# Lining a Charged Groove: A Two-Helix Binder on a Coiled Target

The surface covered by the binder lies on the long helical part of its target, a C4-type zinc ribbon domain-containing protein from Calditrichota. One stretch is studded with acidic side chains; the other, around a short loop, offers aromatic and aliphatic ones. The binder is a minibinder of 83 residues. Its structures came from a prediction model, and the effect of each change was inferred from how that model judged the interface; nothing here was measured.

Target: MQKTLYALVELQEIDNRLDELRAERGDLPLIVEELENKYKEKKGLLEEKTQALKTTKVRQKELELLIEEAKAKLAEFEEKLYQVKTNREYDAIMAETDATKTKLEESEDELLNTQETIERLEEEIKQIESELEKVAGELEENKIELDKKLTATAEEENLLQNERDIILKKTDPEIIKTYEIVRQARDGLGIARVENGVCGGCFSHIPPQKIVEVRKMEKIYTCEFCGRILVYVEE

Starting binder: DRERRRLRRRLLRELAKLKRKLDDVEKDGDRAIAMIEQLDKDGSPLSEKMIAYLMEQFREAMERVVEIMEEIEELEEEIRRVA

On the target, Glu105, Glu108, Asp109, Glu116, Glu119 and Glu123 supply negative charge, with Leu112 among them. Farther along, Leu81, Tyr82 and Tyr90 flank the loop Val84–Thr86. In the starting model, the binder's first helix set Lys17 against the target's Asp109, Arg20 against Glu108, Asp24 against Lys101 and Arg31 against Glu78, while Arg13 packed on Leu112 and Met35 on Leu81, Tyr82 and Tyr90. Its second helix placed Met50, Tyr53 and Leu54 near Asn87 and Tyr90. This starting design was the first reference; a change was kept only if the prediction improved on the reference of the moment.

## Trial 1: Lys17Phe

The Lys17Phe variant was predicted to be strongly destabilizing for binding, so the reference was unchanged. Lys17, on the first helix, had formed a salt bridge with the target's Asp109. With phenylalanine the model could not place the complex confidently, so no new contacts can be read. A likely reason is that an uncharged ring cannot replace a positive charge facing an acid.

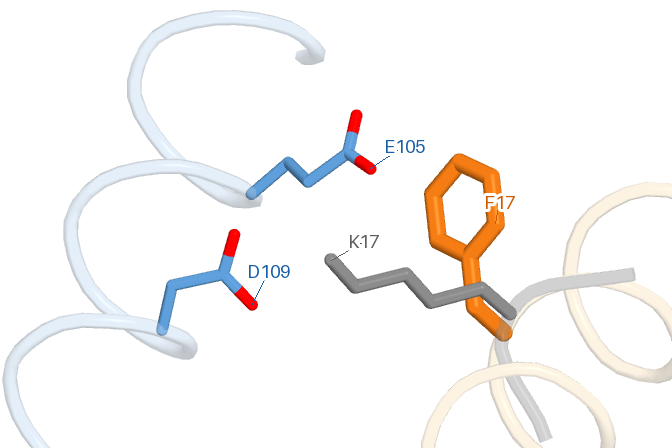
Close-up of Lys17Phe laid onto the earlier design's pose, with the old side chain in gray, the new one in orange, and the target's Glu105 and Asp109 in blue. The close-ups each come from a single predicted structure, whose polar contacts are dashed; the discussion ignores those that don't recur across predictions.

## Trial 2: Arg20Glu, Asp24Glu, Asp28Glu

For the variant combining Arg20Glu, Asp24Glu and Asp28Glu, the predicted strength of binding shrank greatly, and none of the three was kept. On the first helix, Arg20 had paired with the target's Glu108 and Asp24 with its Lys101, while Asp28 made only slight contact with Met94. No reliable pose emerged afterward. Arg20Glu would set like charges against each other, which probably hurt, but the trial does not separate the three changes.

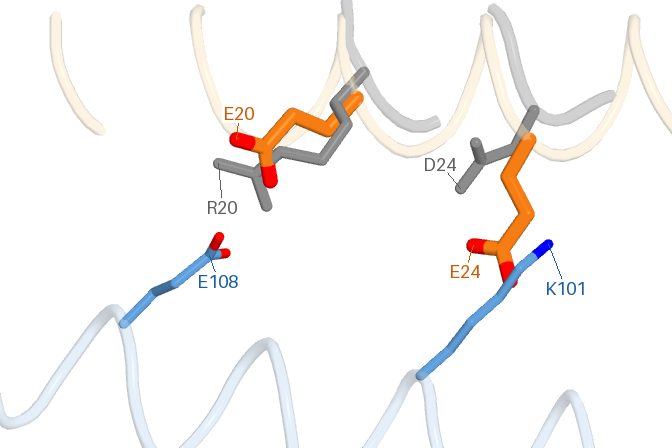
Close-up of Arg20Glu and Asp24Glu laid onto the earlier design's pose, with the target's Lys101 and Glu108.

## Trial 3: Arg31Lys

The predicted effect of Arg31Lys on binding, judged against the reference, was a large reduction, and arginine stayed. Arg31, toward the end of the first helix, had packed on the target's Glu78, Leu81 and Tyr82 and formed a salt bridge with Glu78. The lysine variant gave no trustworthy placement. Since lysine keeps the positive charge, charge alone does not seem to be enough here; the contacts do not show what else was lost.

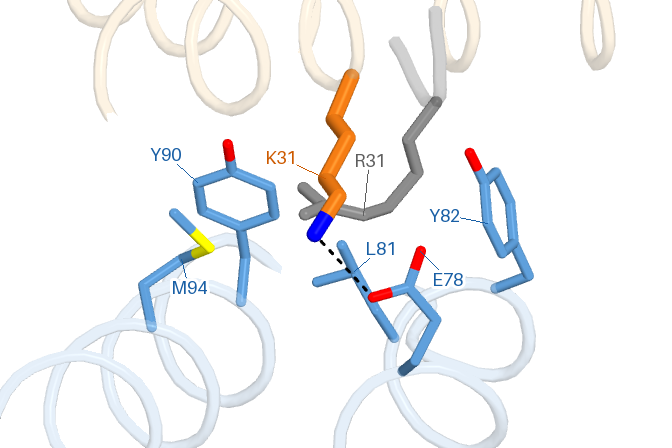
Close-up of Arg31Lys, with the target's Glu78, Leu81, Tyr82, Tyr90 and Met94.

## Trial 4: Ala34Tyr

The Ala34Tyr variant was predicted to be stabilizing for binding, and the change was carried into the reference. Ala34, on the first helix, had made only marginal contact with the target's Tyr82. Tyr34 packed against that residue, and Lys17 gained packing on Glu105. The larger aromatic side chain probably helped by covering more of Tyr82.

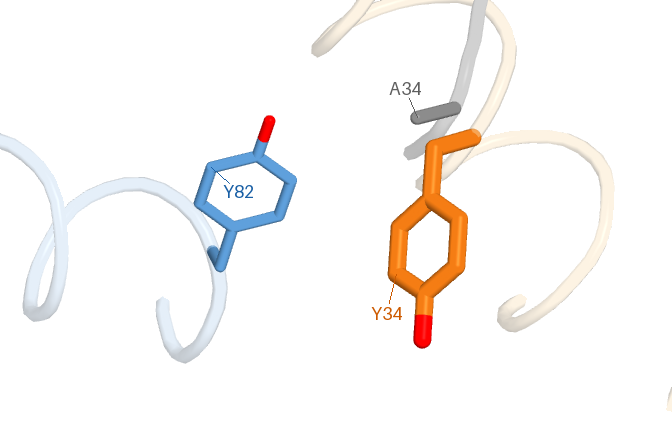
Close-up of Ala34Tyr, with the target's Tyr82.

## Trial 5: Lys17Leu, Tyr53Phe, Arg80Ala

For the variant combining Lys17Leu, Tyr53Phe and Arg80Ala, the predicted strength of binding shrank greatly, leaving the reference with Tyr34 as its only change. Lys17 had formed salt bridges with the target's Glu105 and Asp109. Tyr53, on the second helix, had packed on Asn87, Tyr90 and Asp91 and hydrogen-bonded to Asp91. Arg80 had no lasting target contact. The new pose was too uncertain to read. Loss of the charge at position 17 is a plausible cause, though this trial cannot isolate it.

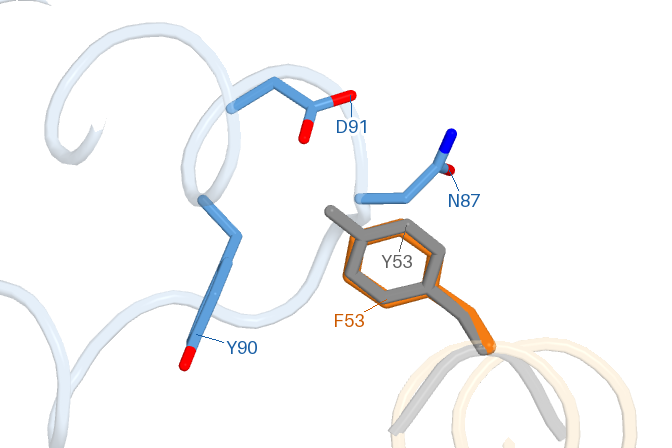
Close-up of Tyr53Phe laid onto the earlier design's pose, with the target's Asn87, Tyr90 and Asp91.

## Trial 6: Arg13His

The predicted effect of Arg13His on binding, judged against the reference, was an improvement, and His13 joined Tyr34 in the reference. Arg13, on the first helix, had packed on the target's Leu112. His13 kept that contact, added packing on Glu108 and formed a hydrogen bond to Asp109. Nearby, Arg2 and Arg6 gained salt bridges with Glu123 and Glu116, and Arg9 packed on Leu112, while Lys17 lost its packing on Glu105. The gain may reflect histidine's mix of polar and aromatic character, along with the added contacts of its neighbors.

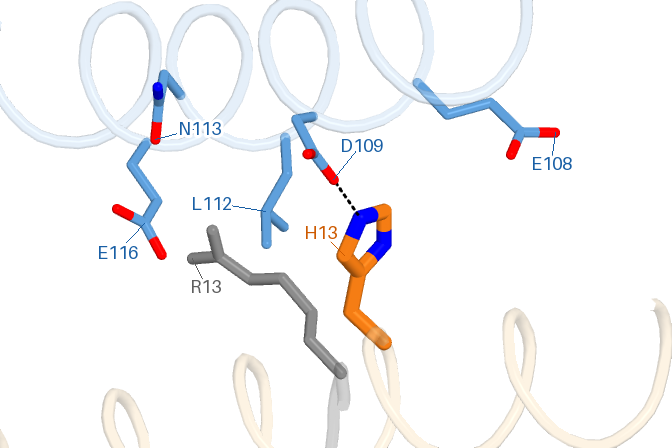
Close-up of Arg13His, with the target's Glu108, Asp109, Leu112, Asn113 and Glu116.

## Trial 7: Met50Leu

The Met50Leu variant was predicted to be neutral for binding, and methionine remained in the reference. Met50, near the start of the second helix, had packed on the target's Lys85, Thr86, Asn87 and Tyr90. Leu50 kept all of these except Tyr90. One nonpolar side chain replaced another, which probably explains the small effect.

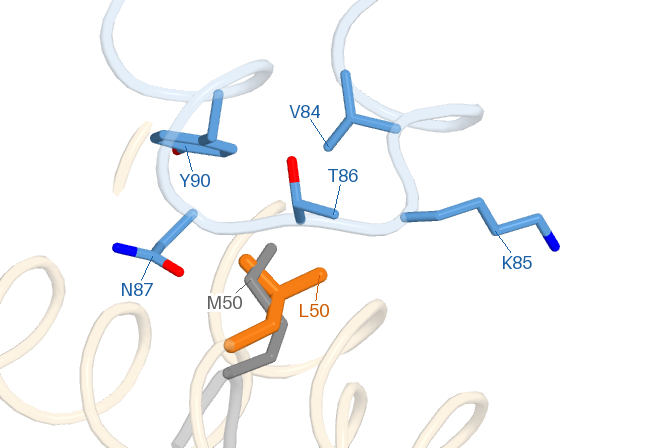
Close-up of Met50Leu, with the target's Val84, Lys85, Thr86, Asn87 and Tyr90.

## Trial 8: Lys17Leu, Met50Phe, Tyr53Phe

For the variant combining Lys17Leu, Met50Phe and Tyr53Phe, the predicted strength of binding shrank greatly, and the reference stood. On the second helix, Phe50 gained packing on the target's Val84 but lost Tyr90, and Phe53 kept its packing while giving up the hydrogen bond to Asp91. On the first, Leu17 had only faint contact where Lys17 had bridged to Asp109; Asp24 lost its packing on Lys101 and Arg31 its salt bridge with Glu78. The weakened charge pairing probably mattered, but the changes came together.

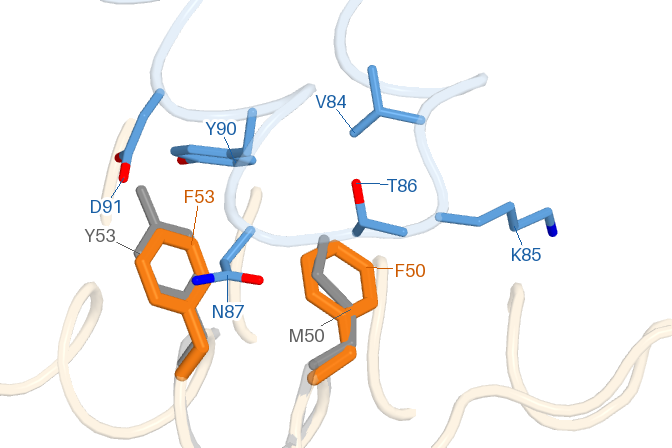
Close-up of Met50Phe and Tyr53Phe, with the target's Val84, Lys85, Thr86, Asn87, Tyr90 and Asp91.

## Trial 9: Arg9Val

The predicted effect of Arg9Val on binding, judged against the reference, was a large reduction, so Arg9 was retained. This first-helix residue had packed on the target's Leu112 and formed a salt bridge with Glu119. The valine variant yielded no dependable pose. Valine is nonpolar but uncharged, so the missing partner for Glu119 is a likely cause.

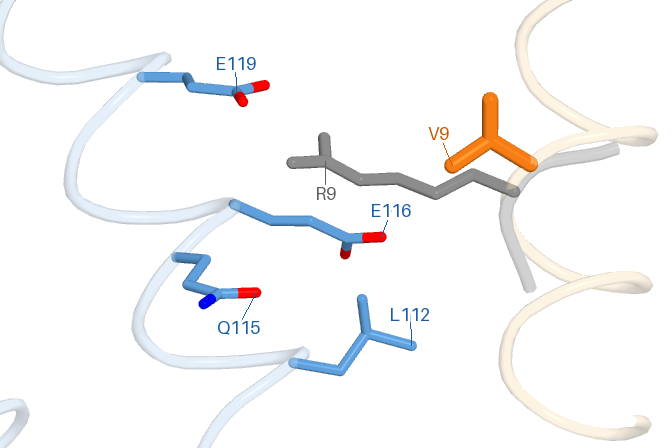
Close-up of Arg9Val laid onto the earlier design's pose, with the target's Leu112, Gln115, Glu116 and Glu119.

## Trial 10: Leu54Phe

The Leu54Phe variant was predicted to be destabilizing for binding, and leucine was kept. Leu54, on the second helix, had packed on the target's Tyr90, and Phe54 still did. Around it, however, Met50 lost its packing on Lys85 and Tyr90, and Gln57 its packing on Tyr90. The bulkier ring may have crowded out these neighbors.

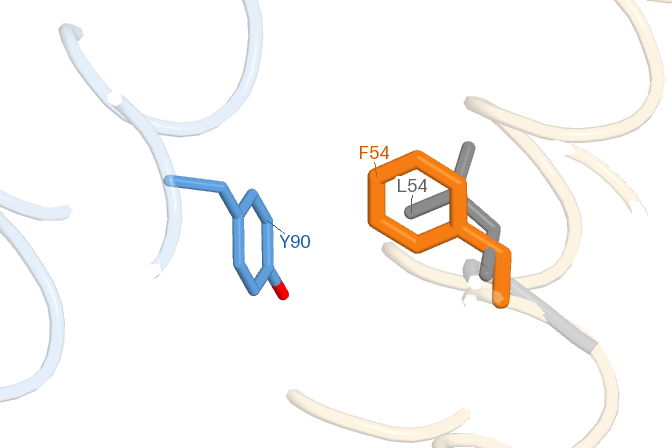
Close-up of Leu54Phe, with the target's Tyr90.

## Trial 11: Lys17Leu

For the Lys17Leu variant, the predicted strength of binding shrank greatly, and Lys17 remained in the reference. Tested alone, the change removed the salt bridge with the target's Asp109 and left no confidently modelled complex. Leucine, like phenylalanine before it, brings no charge to this acidic patch, which is the probable reason. The result also suggests that Lys17Leu could account for much of the loss in the two earlier combinations that contained it.

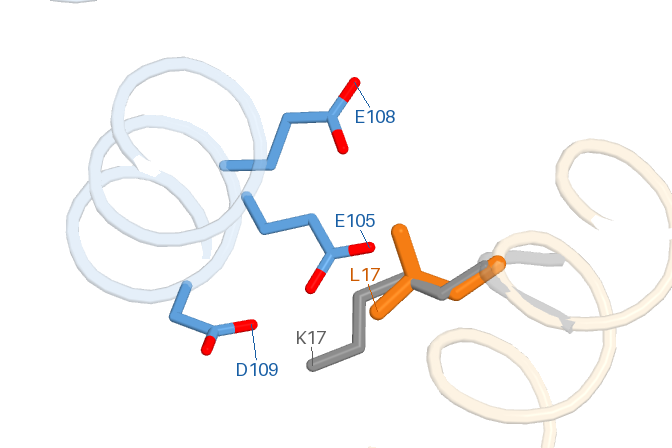
Close-up of Lys17Leu laid onto the earlier design's pose, with the target's Glu105, Glu108 and Asp109.

## Trial 12: Lys49Glu, Met50Phe, Tyr53Phe

The predicted effect of combining Lys49Glu, Met50Phe and Tyr53Phe on binding, judged against the reference, was an improvement, and all three were carried forward with Tyr34 and His13. On the second helix, residue 49 made only slight contact with the target's Asn87 before and after. Phe50 kept every contact of Met50 and added Val84. Phe53 still packed on Asn87, Tyr90 and Asp91, without the hydrogen bond to Asp91. Wider aromatic packing at position 50 may have helped, but the three contributions cannot be separated.

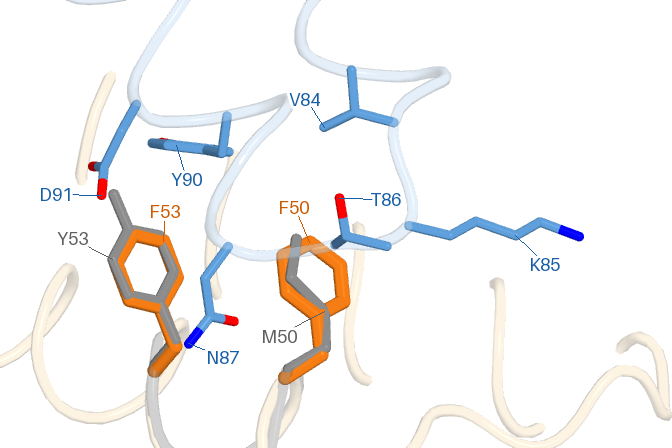
Close-up of Met50Phe and Tyr53Phe, with the target's Val84, Lys85, Thr86, Asn87, Tyr90 and Asp91.

## Trial 13: Arg9Ser, Arg20Ala, Phe50Tyr

The variant combining Arg9Ser, Arg20Ala and Phe50Tyr was predicted to be strongly destabilizing for binding, and the reference did not change. On the first helix, Arg9 had bridged to the target's Glu119 and Arg20 to Glu108; on the second, Phe50 had packed around the loop and Tyr90. The resulting pose could not be trusted. Removing two positive charges from an acidic surface is a likely cause, while the part played by Phe50Tyr remains unknown.

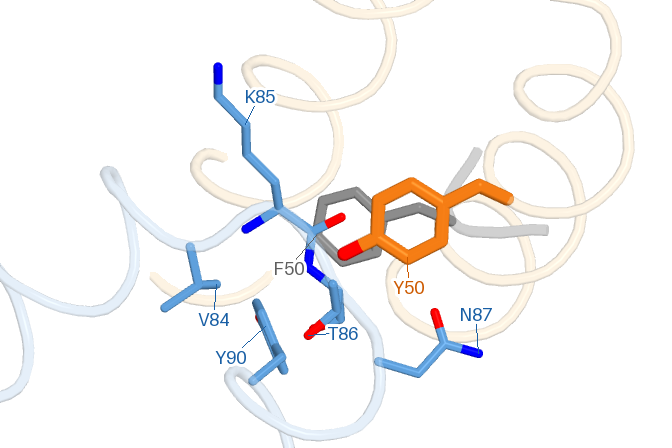
Close-up of Phe50Tyr laid onto the earlier design's pose, with the target's Val84, Lys85, Thr86, Asn87 and Tyr90.

## Trial 14: Leu39Tyr

For the Leu39Tyr variant, the predicted strength of binding persisted, and leucine stayed in the reference. Leu39, near the end of the first helix, had no steady contact with the target, whereas Tyr39 packed on Lys85. The contacts do not explain why this addition brought no predicted gain.

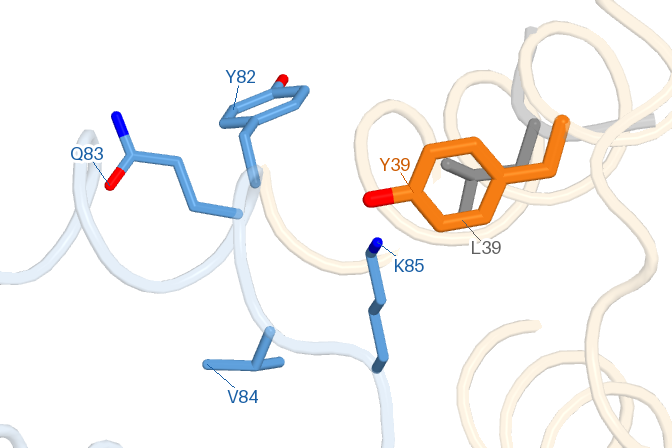
Close-up of Leu39Tyr, with the target's Tyr82, Gln83, Val84 and Lys85.

## Trial 15: Arg6Tyr, His13Arg, Arg20His

The predicted effect of combining Arg6Tyr, His13Arg and Arg20His on binding, judged against the reference, was a reduction, and none was adopted. All three sit on the first helix. Tyr6 and His20 lost the salt bridges that the arginines had made with the target's Glu116 and Glu108. Arg13 paired with Asp109 and still packed on Leu112, but no longer on Glu108. Contacts of Arg2, Arg9 and Arg10 with Glu123, Leu112 and Asn113 also disappeared. Fewer charge pairs probably weakened the interface, though no single change can be blamed.

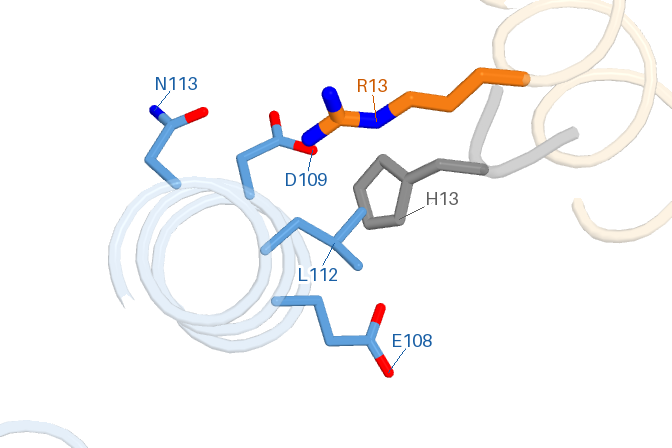
Close-up of His13Arg, with the target's Glu108, Asp109, Leu112 and Asn113.

## Trial 16: Arg2Lys

The Arg2Lys variant was predicted to be neutral for binding, and arginine was kept. At the start of the first helix, Arg2 had formed a salt bridge with the target's Glu123, and Lys2 formed it too. The preserved positive charge probably explains the matching result.

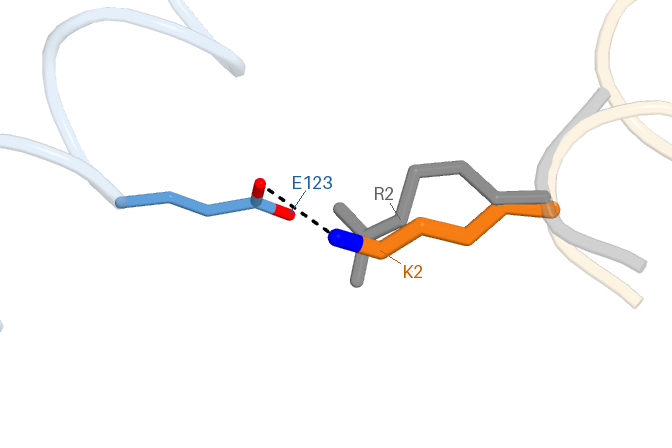
Close-up of Arg2Lys, with the target's Glu123.

## The Best Design

The best design overall was the reference set in trial 12. It carries Arg13His, Ala34Tyr, Lys49Glu, Met50Phe and Tyr53Phe, and its predicted binding was far better than that of the starting binder.

Final binder: DRERRRLRRRLLHELAKLKRKLDDVEKDGDRAIYMIEQLDKDGSPLSEEFIAFLMEQFREAMERVVEIMEEIEELEEEIRRVA

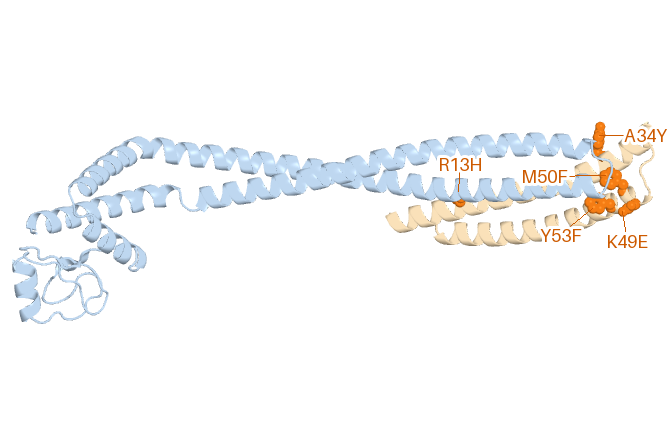
The whole final complex, with the target in pale blue, the binder in pale orange, and the side chains that differ from the start as orange spheres.

## What This Target Wants from a Binder

The predictions favor a first helix that meets the target's acids with positive charge. Lys17 is the clearest case: phenylalanine and leucine each failed there alone. Arg9 also appears to need its charge, since valine cost much of the predicted binding. Arg20 and Arg6 fit the pattern, but were replaced only in combinations. At position 2 either arginine or lysine serves; at position 31 arginine is favored over lysine. Histidine is favored at position 13, where it meets Glu108, Asp109 and Leu112 together.

Around the target's Tyr82, Tyr90 and loop, the predictions favor nonpolar and aromatic side chains: tyrosine at position 34, leucine rather than phenylalanine at 54, and phenylalanine at 50 and 53, with the caution that those last two were gained alongside Lys49Glu. What to avoid is uncharged side chains opposite the acids, probably negative ones there as well, and extra bulk that displaces neighboring contacts.